# Editing an antibody Fv against a Burkholderiales DUF3223 protein

The starting design is an antibody Fv that sits across strands and loops of its target, a DUF3223 domain-containing protein from Burkholderiales.

Target: MTISVDVGEVRFSSKTELTSYLRNLIANYPIGSQVSAADRGFLLRLFDFHPDATRKFSGGITDIEVRLDEYGNKRFHLLRPDGSNEEISWTKCVGNAKAAR

Starting design: VH: EVQLQESGPSLVKPSQTLSLTCSVTGDSVTSGLWSWIRKFPGNKLEYMGYIFDDGSTNYHPSLKSRISITRDTSKNQYYLQLNSVTTEDTATYYCARALGAYWGQGTSVTVSS VL: DIVLTQSPATLSVTPGDSVSLSCRASQSIRSNFHWYQQKSHESPRLLIKYATTRMSGIPSRFSGSGSGTDFTLSINSVETEDFGMYFCQQPGLDQVTFGGGTKLEIK

A model of the two together, with the target as the first chain:
Amino acid sequence: MTISVDVGEVRFSSKTELTSYLRNLIANYPIGSQVSAADRGFLLRLFDFHPDATRKFSGGITDIEVRLDEYGNKRFHLLRPDGSNEEISWTKCVGNAKAAR
Amino acid sequence: EVQLQESGPSLVKPSQTLSLTCSVTGDSVTSGLWSWIRKFPGNKLEYMGYIFDDGSTNYHPSLKSRISITRDTSKNQYYLQLNSVTTEDTATYYCARALGAYWGQGTSVTVSS
Amino acid sequence: DIVLTQSPATLSVTPGDSVSLSCRASQSIRSNFHWYQQKSHESPRLLIKYATTRMSGIPSRFSGSGSGTDFTLSINSVETEDFGMYFCQQPGLDQVTFGGGTKLEIK
């Protein structure tokens, strides 16, 4: 069954469409780069779906950076004001996304 | 567990093409990022380039005119070709998962007439 | 081009000593920075990722610190197995670079 998903004001007709969008989005960022302001706004709305969002956003977020994990996959990292960072899985966000009304 | 093993010639003549193979077990070469790194005499490491899961490549700018990284997914191998070698290409060559999270054992290559 | 400068080139120490290895970047790389160890006759291995995160299986006597341009690898109470080469790396926006290495050797 295909469900629509809203990420902020952007509607995706299915989780498959959202997944394809996110794969392309992260693929276009160089390793170590910060995301654009527009993509940051969109991604923060996506990340609200993460099952651990409350903890991961604790302490505030200054930016989002693309990093390479030890397996060679690009991952988003939340940058914090104190200089710390934390990985956040966009795949888990898509998996936990609620159907649009 | 991922294992990487380099193979290829230990001696190559100047102006020839150096061709190395990395055989991968424990994961697919279509998953993640797979790279080549070399270590010169005197312990200087140089990152050469990588092949990503979609087959796209990224090369060190100083090598881009003569480097090629390719793969064969049916053999679960990826390859380094370095054209027009000189004695300055003498090094130990490593294949690596990602940017160096897991390394092969290395293969020593001497470029000499 | 981001240049990583490691110092000193060689550290001669007795087991039990505590040491610090320095790596300086030519421009800010925030925490996009790794430390590698290569023992004699072995391949390099990743010790510390993103300046401060110790890899699984790496002894707690190893720690990383720093951000921006100045990075330090600390080894508390060096053991005989720790002797070898240490390299810093930045995995970079457009290119990956390594530092020149620090040799940790027995005095």
């Amino acid at each position: 069954m295909t469900i629509s998903v809203d990420v902020g004001e952007v509607r995706f007709s299915s989780k498959t469409e959202l997944t394809s969008y996110l794969r392309n989005l992260i693929a276009n960022y160089p390793i170590g780069s910060q995301v654009s302001a527009a993509d940051r706004g969109f991604l923060l709305r996506l990340f609200d779906f993460h099952p651990d969002a409350t903890r991961k956003f604790s302490g505030g977020i200054t930016d989002i950076e693309v990093r390479l994990d030890e397996y060679g996959n690009k991952r988003f990292h939340l940058l914090r004001p104190d200089g710390s960072n934390e990985e956040i899985s966009w795949t888990k966000c898509v998996g936990n996304a609620k159907a649009a009304r | 567990e991922v294992q990487l093993q380099e193979s290829g010639p230990s001696l190559v003549k100047p102006s020839q093409t150096l061709s190395l193979t990395c055989s991968v077990t424990g994961d697919s070469v279509t998953s993640g990022l797979w790279s080549w790194i070399r270590k010169f005499p005197g312990n200087k490491l140089e990152y050469m380039g990588y092949i990503f899961d979609d087959g796209s490549t990224n090369y060190h700018p100083s090598l881009k005119s003569r480097i090629s990284i390719t793969r064969d997914t049916s053999k679960n191998q990826y390859y380094l070709q370095l054209n027009s070698v000189t004695t300055e290409d003498t090094a130990t060559y490593y294949c690596a998962r990602a940017l160096g999270a897991y390394w092969g054992q290395g293969t020593s290559v001497t470029v000499s007439s | 081009d981001i240049v990583l400068t490691q110092s000193p080139a060689t550290l001669s120490v007795t087991p039990g000593d505590s040491v610090s290895l320095s790596c300086r970047a030519s421009q800010s790389i925030r925490s996009n920075f790794h430390w590698y160890q290569q023992k004699s006759h072995e391949s390099p291995r990743l010790l510390i990722k993103y300046a401060t995160t110790r890899m699984s299986g790496i002894p707690s006597r190893f720690s990383g610190s720093g951000s921006g341009t100045d990075f330090t690898l600390s080894i508390n109470s060096v053991e005989t197995e720790d002797f070898g080469m240490y390299f810093c790396q930045q995995p970079g926006l457009d290119q990956v670079t390594f530092g020149g290495g620090t040799k940790l050797e027995i005095k």

All structures and binding outcomes here are predictions from modeled complexes, not measurements. Numbering is sequential along each chain.

Heavy-chain L33 and L99 rest against target L68, while heavy-chain A101, R97, Y102 and F52 cover target E70, Y71 and K74. Light-chain R30 and K49 form salt bridges with target E65 and E70, respectively. Light-chain Y50 lies against target R67, and light-chain L93 meets target I31. Each mutant is made from and compared with the reference, the best design so far.

## 1. Light-chain L93N

The L93N change seems to help predicted binding greatly. The leucine's nonpolar contact with target I31 gives way to a hydrogen bond between the two backbones. Light-chain S31 also gains hydrogen bonds to target R67 and N85, although heavy-chain R97 loses its bond to target Y71. Asparagine may let the loop adopt a shape suited to backbone pairing. This mutant becomes the reference.

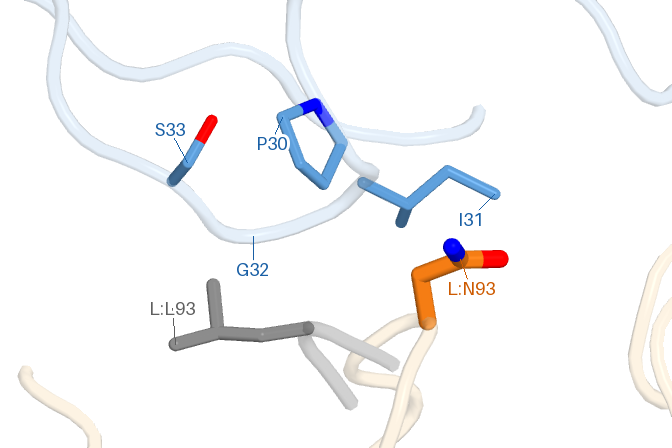
Light-chain L93N beside target P30, I31, G32 and S33, with the old side chain gray, the new one orange and the target blue. Dashes in these pictures mark polar contacts in a single prediction; only those that persist from model to model count as bonds in the text.

## 2. Heavy-chain G32A

In the model, G32A renders the binder far less sticky toward the target. The glycine grazes target Y71, G72 and N73, and the mutant cannot be placed reliably. In this reference, the loop may have trouble accommodating a methyl group or the loss of glycine's flexibility.

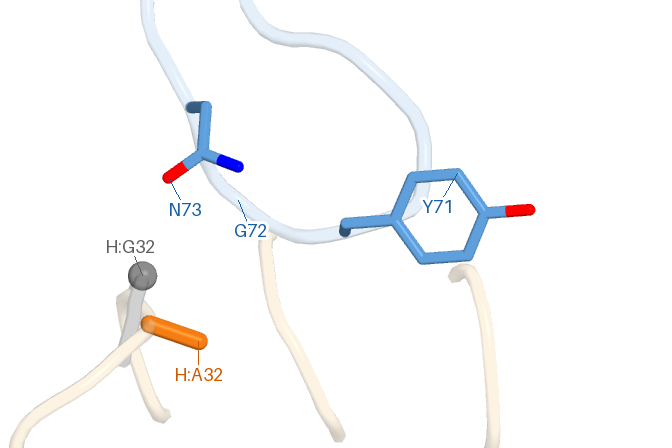
Heavy-chain G32A, laid onto the reference pose, near target Y71, G72 and N73.

## 3. Heavy-chain G32Y

Relative to the reference, G32Y greatly weakens the predicted association. No dependable binding arrangement emerges. An aromatic ring is plausibly too large for the spot where glycine approaches the target's Y71–N73 turn.

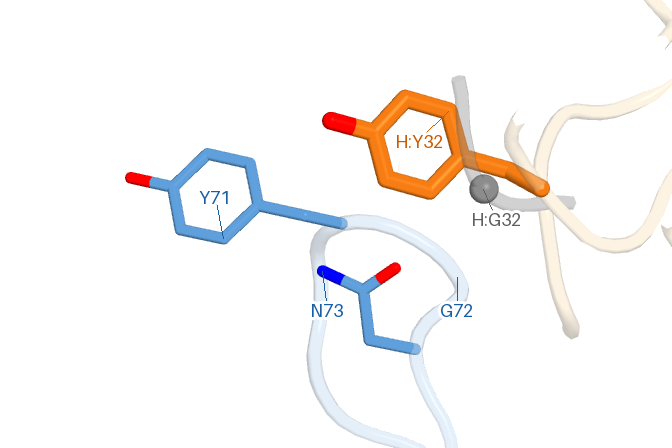
Heavy-chain G32Y near target Y71, G72 and N73.

## 4. Heavy-chain R97G and A98P, light-chain S31A

For predicted binding, R97G, A98P and S31A together are strongly detrimental. In the reference, heavy-chain R97 leans on target Y71, heavy-chain A98 skims target L68 and its neighbors, and light-chain S31 hydrogen-bonds to target R67 and N85. The edits strip away two contacting groups and constrain a loop with proline. The complex becomes uncertain, and no single edit can be blamed.

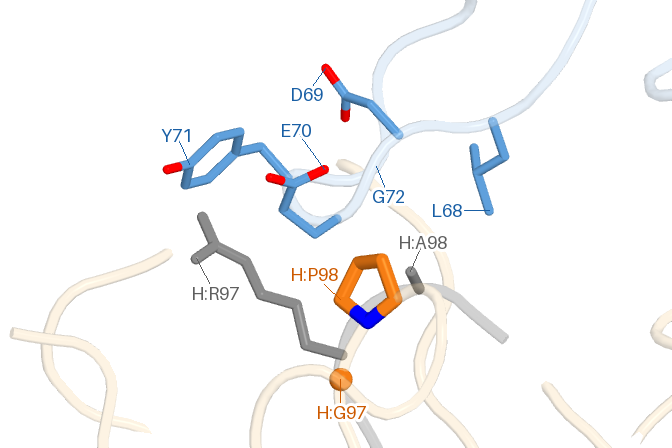
Heavy-chain A98P and R97G beside target L68 through G72.

## 5. Light-chain Y50S

For binding to the target, Y50S is predicted to be harmful. The tyrosine lies against target R67 and H77 and hydrogen-bonds to the backbone of target L68, whereas serine only brushes the surface. New contacts elsewhere, including heavy-chain Y50 against target I31, do not compensate. Serine probably lacks both the reach and the flat face that suits an arginine neighbor.

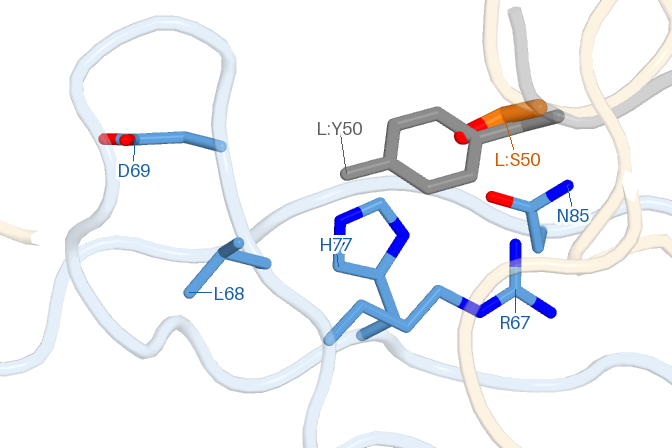
Light-chain Y50S with target R67, L68, D69, H77 and N85.

## 6. Heavy-chain L33I, light-chain S31R and Y50H

The L33I, S31R and Y50H changes seem to hurt predicted binding badly. Heavy-chain L33 normally contacts target L68 and pairs backbones with target G72, while both light-chain residues engage target R67. The mutant has no trustworthy placement. Repulsion between the new arginine and target R67 is one possible cause, but the effects cannot be separated.

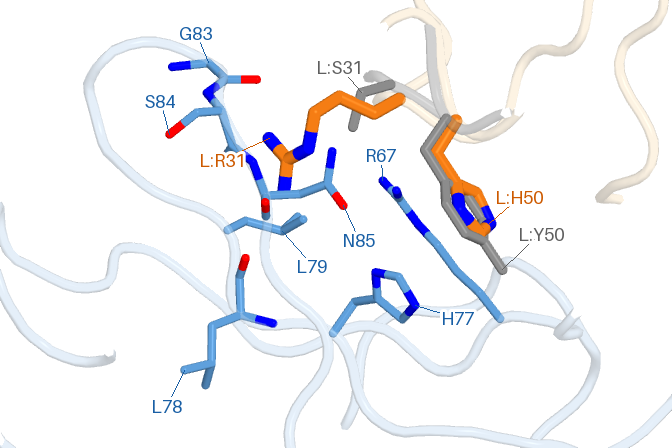
Light-chain Y50H and S31R, laid onto the reference pose, near target residues including R67, H77 and N85.

## 7. Light-chain N93I

N93I is expected to make the binder much less sticky. Isoleucine touches target P30 but gives up the backbone bond with target I31. Light-chain S31 loses its bonds to target R67 and N85, and light-chain N32 loses contact with that arginine. As with the original leucine, nonpolar contact appears a poor substitute for backbone pairing.

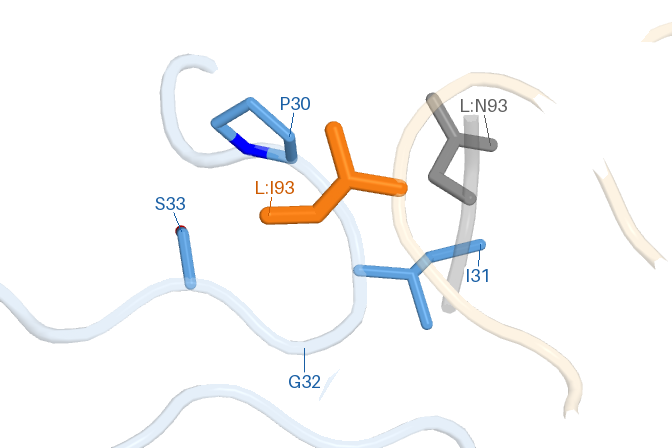
Light-chain N93I beside target P30, I31, G32 and S33.

## 8. Heavy-chain F52Q

Relative to the reference, F52Q leaves the computed association about the same. Phenylalanine rests on target K74, while glutamine finds no consistent partner. That contact alone seems to contribute little in this reference, which keeps its phenylalanine.

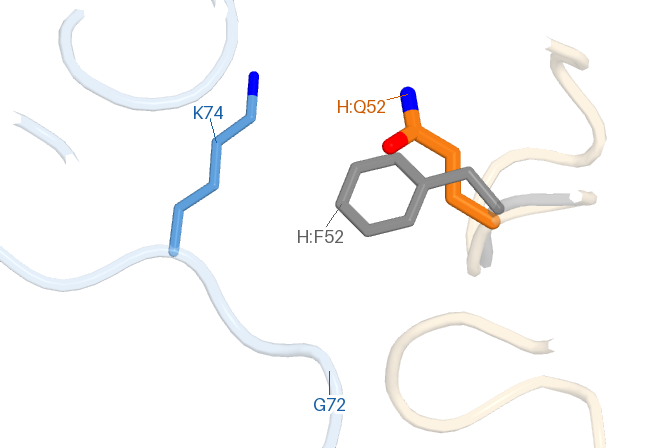
Heavy-chain F52Q near target G72 and K74.

## 9. Heavy-chain L99P

For modeled binding, L99P is severely detrimental. Leucine makes a hydrophobic contact with target L68, and with proline the Fv has no well-defined position. Proline probably both shortens the side chain's reach and distorts the loop.

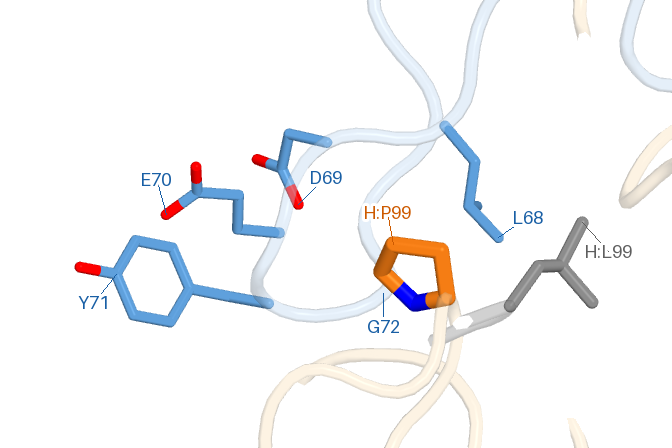
Heavy-chain L99P beside target L68 through G72.

## 10. Light-chain G92R

For binding to the target, G92R is predicted to be beneficial. Arginine, like glycine, only grazes target I31, so its own contacts do not explain the gain. Elsewhere, heavy-chain F52 reaches target A27, heavy-chain R97 regains its bond to the target Y71 backbone, and light-chain N32 hydrogen-bonds to target E65. Light-chain R30 and S31 each lose a hydrogen bond. The benefit may come from a resettling of the interface. This mutant becomes the reference.

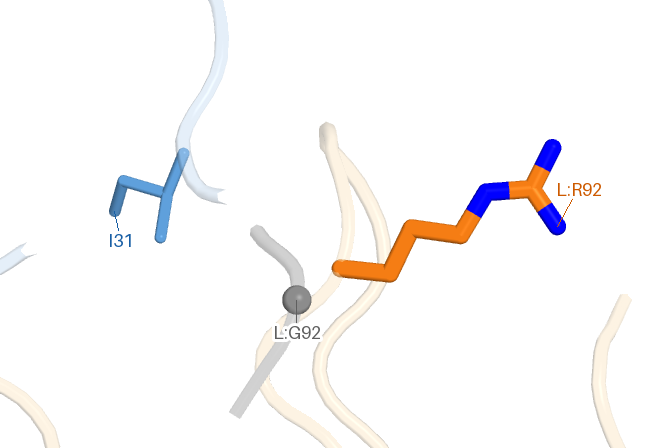
Light-chain G92R near target I31.

## 11. Heavy-chain L99W and Y102R, light-chain N93Y

The L99W, Y102R and N93Y changes seem to hurt computed binding greatly. Heavy-chain L99 now spans target I31 and L68, while tryptophan trades the I31 contact for target E70, a less natural partner for a large hydrophobe. Heavy-chain R102 makes no lasting contact, and heavy-chain F52 leaves target A27. Light-chain Y93 keeps the backbone bond to target I31 and adds contact with target S33, so that bond neither requires asparagine nor ensures a good result. The responsible edit is not isolated.

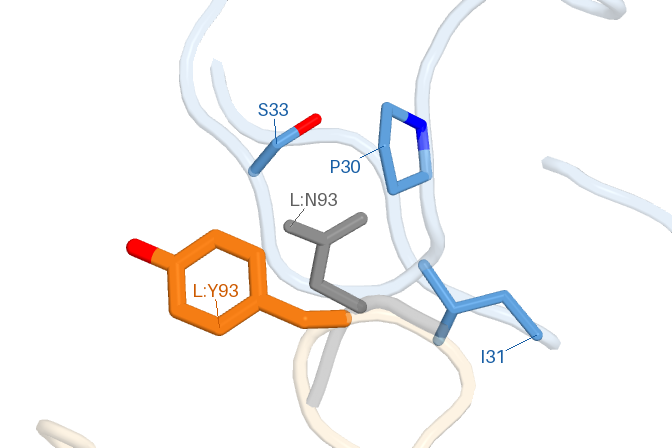
Light-chain N93Y beside target P30, I31 and S33.

## 12. Heavy-chain G32A, light-chain P91F and D94N

In the model, G32A, P91F and D94N together render the binder stickier. Light-chain D94 has no stable contact, but its neutral replacement rests on target P30 and hydrogen-bonds to the target I31 backbone through both main chain and side chain. Light-chain F91 touches target I31 more lightly than the proline does, and heavy-chain A32 settles against target G72. Heavy-chain R97 shifts its hydrogen bond to the target E70 backbone.

The added backbone pairing is a plausible source of the gain, though no mutant isolates it. G32A is strongly unfavorable alone in mutant 2, so its effect appears to depend on the surrounding sequence. All three edits enter the reference.

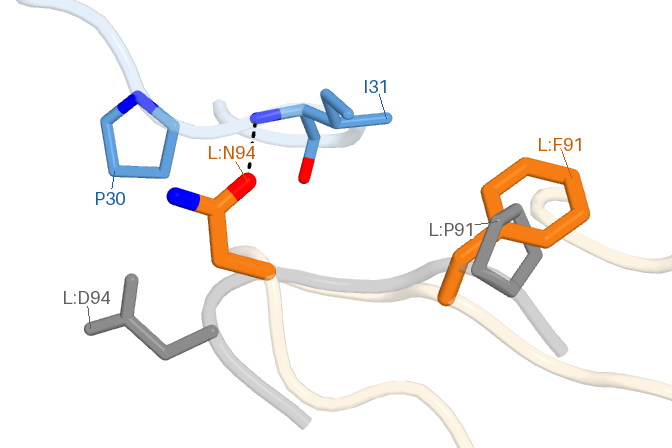
Light-chain D94N and P91F beside target P30 and I31.

## 13. Heavy-chain S31Q

Relative to the reference, S31Q does not appreciably alter the predicted association. Both side chains merely skim target N73, suggesting a peripheral position. Serine stays.

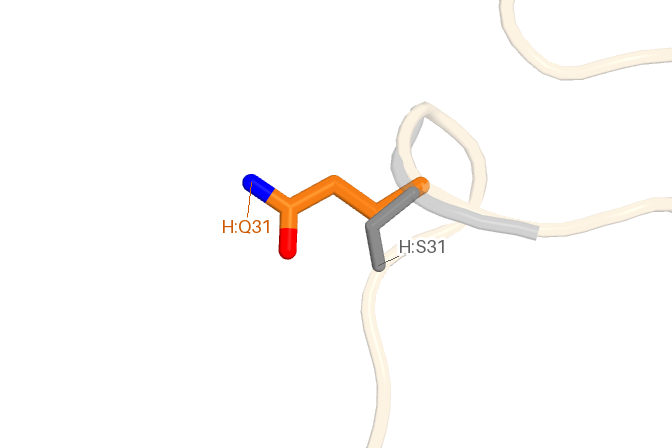
Heavy-chain S31Q, with no target residue close enough to draw.

## 14. Light-chain Q95K

For predicted binding, Q95K is essentially neutral. Neither residue holds a target contact, so the added charge presumably has no partner. The edit is not retained.

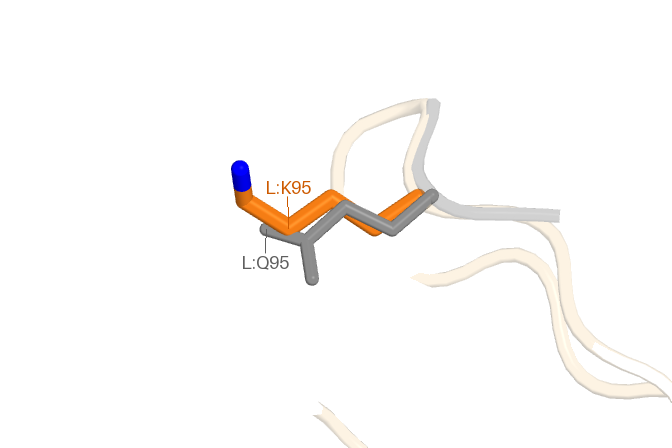
Light-chain Q95K, with no target residue within drawing range.

## 15. Heavy-chain F52E

For binding to the target, F52E is computed to be harmful. Glutamate forms a salt bridge with target K74 but forfeits the ring's packing against target A27 and K74. The ion pair may not repay the cost of taking water away from its charges. Glutamine's earlier neutrality could reflect its lack of charge, or a reference that had no contact with target A27 to lose.

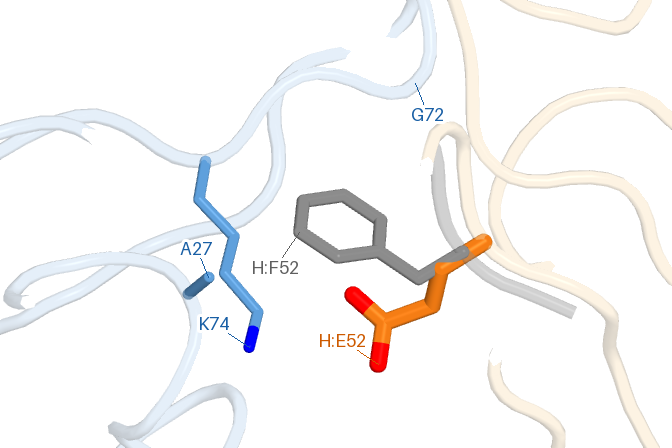
Heavy-chain F52E with target A27, G72 and K74.

## 16. Heavy-chain S31R and F52G, light-chain Y50W

The S31R, F52G and Y50W changes seem to hurt predicted binding severely, leaving no credible docking. Arginine adds charge near target N73, and glycine removes the ring that meets target A27 and K74. Tryptophan replaces a tyrosine fitted against target R67 and L68 with a bulkier ring lacking the hydroxyl. Any of these could contribute.

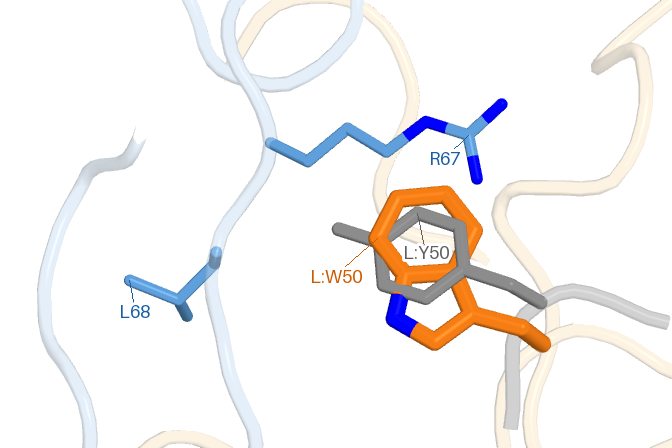
Light-chain Y50W beside target R67 and L68.

## 17. Heavy-chain L33W

L33W is expected to leave the binder far less sticky. Leucine fits against target L68 and G72 and pairs backbones with the latter, whereas the mutant's position is unresolved. Tryptophan is probably too bulky for so close an approach.

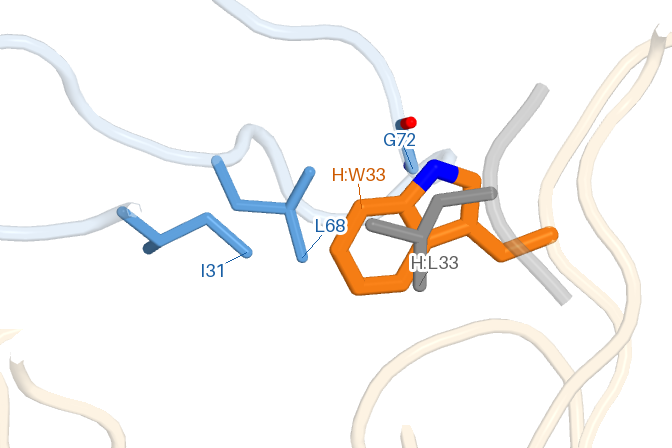
Heavy-chain L33W with target I31, L68 and G72.

## The best design and what the target wants

Mutant 12 is the best overall, carrying heavy-chain G32A and light-chain P91F, G92R, L93N and D94N. Its modeled interface is confident, and its predicted binding is far better than that of the start.

Final design: VH: EVQLQESGPSLVKPSQTLSLTCSVTGDSVTSALWSWIRKFPGNKLEYMGYIFDDGSTNYHPSLKSRISITRDTSKNQYYLQLNSVTTEDTATYYCARALGAYWGQGTSVTVSS VL: DIVLTQSPATLSVTPGDSVSLSCRASQSIRSNFHWYQQKSHESPRLLIKYATTRMSGIPSRFSGSGSGTDFTLSINSVETEDFGMYFCQQFRNNQVTFGGGTKLEIK

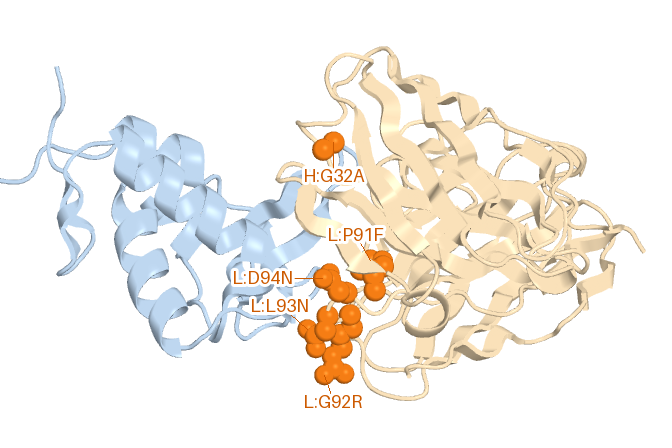
The final complex, with the target pale blue, the binder pale orange and side chains that differ from the start as orange spheres.

The predictions favor a binder that covers target L68 with moderately sized hydrophobes, leucines at heavy-chain 33 and 99, and hydrogen-bonds to the target I31 backbone through asparagines at light-chain 93 and 94. They favor tyrosine at light-chain 50 against target R67, arginine over glycine at light-chain 92, and phenylalanine over glutamate at heavy-chain 52. The best model also keeps heavy-chain R97 on target Y71 and pairs basic light-chain R30 and K49 with target E65 and E70, though none of these is tested alone.

The predictions disfavor large aromatics at heavy-chain 32 and 33, proline at heavy-chain 99, serine at light-chain 50, and leucine or isoleucine at light-chain 93. The single polar swaps at heavy-chain 31 and light-chain 95 make little predicted difference, while alanine at heavy-chain 32 is accepted only alongside other edits.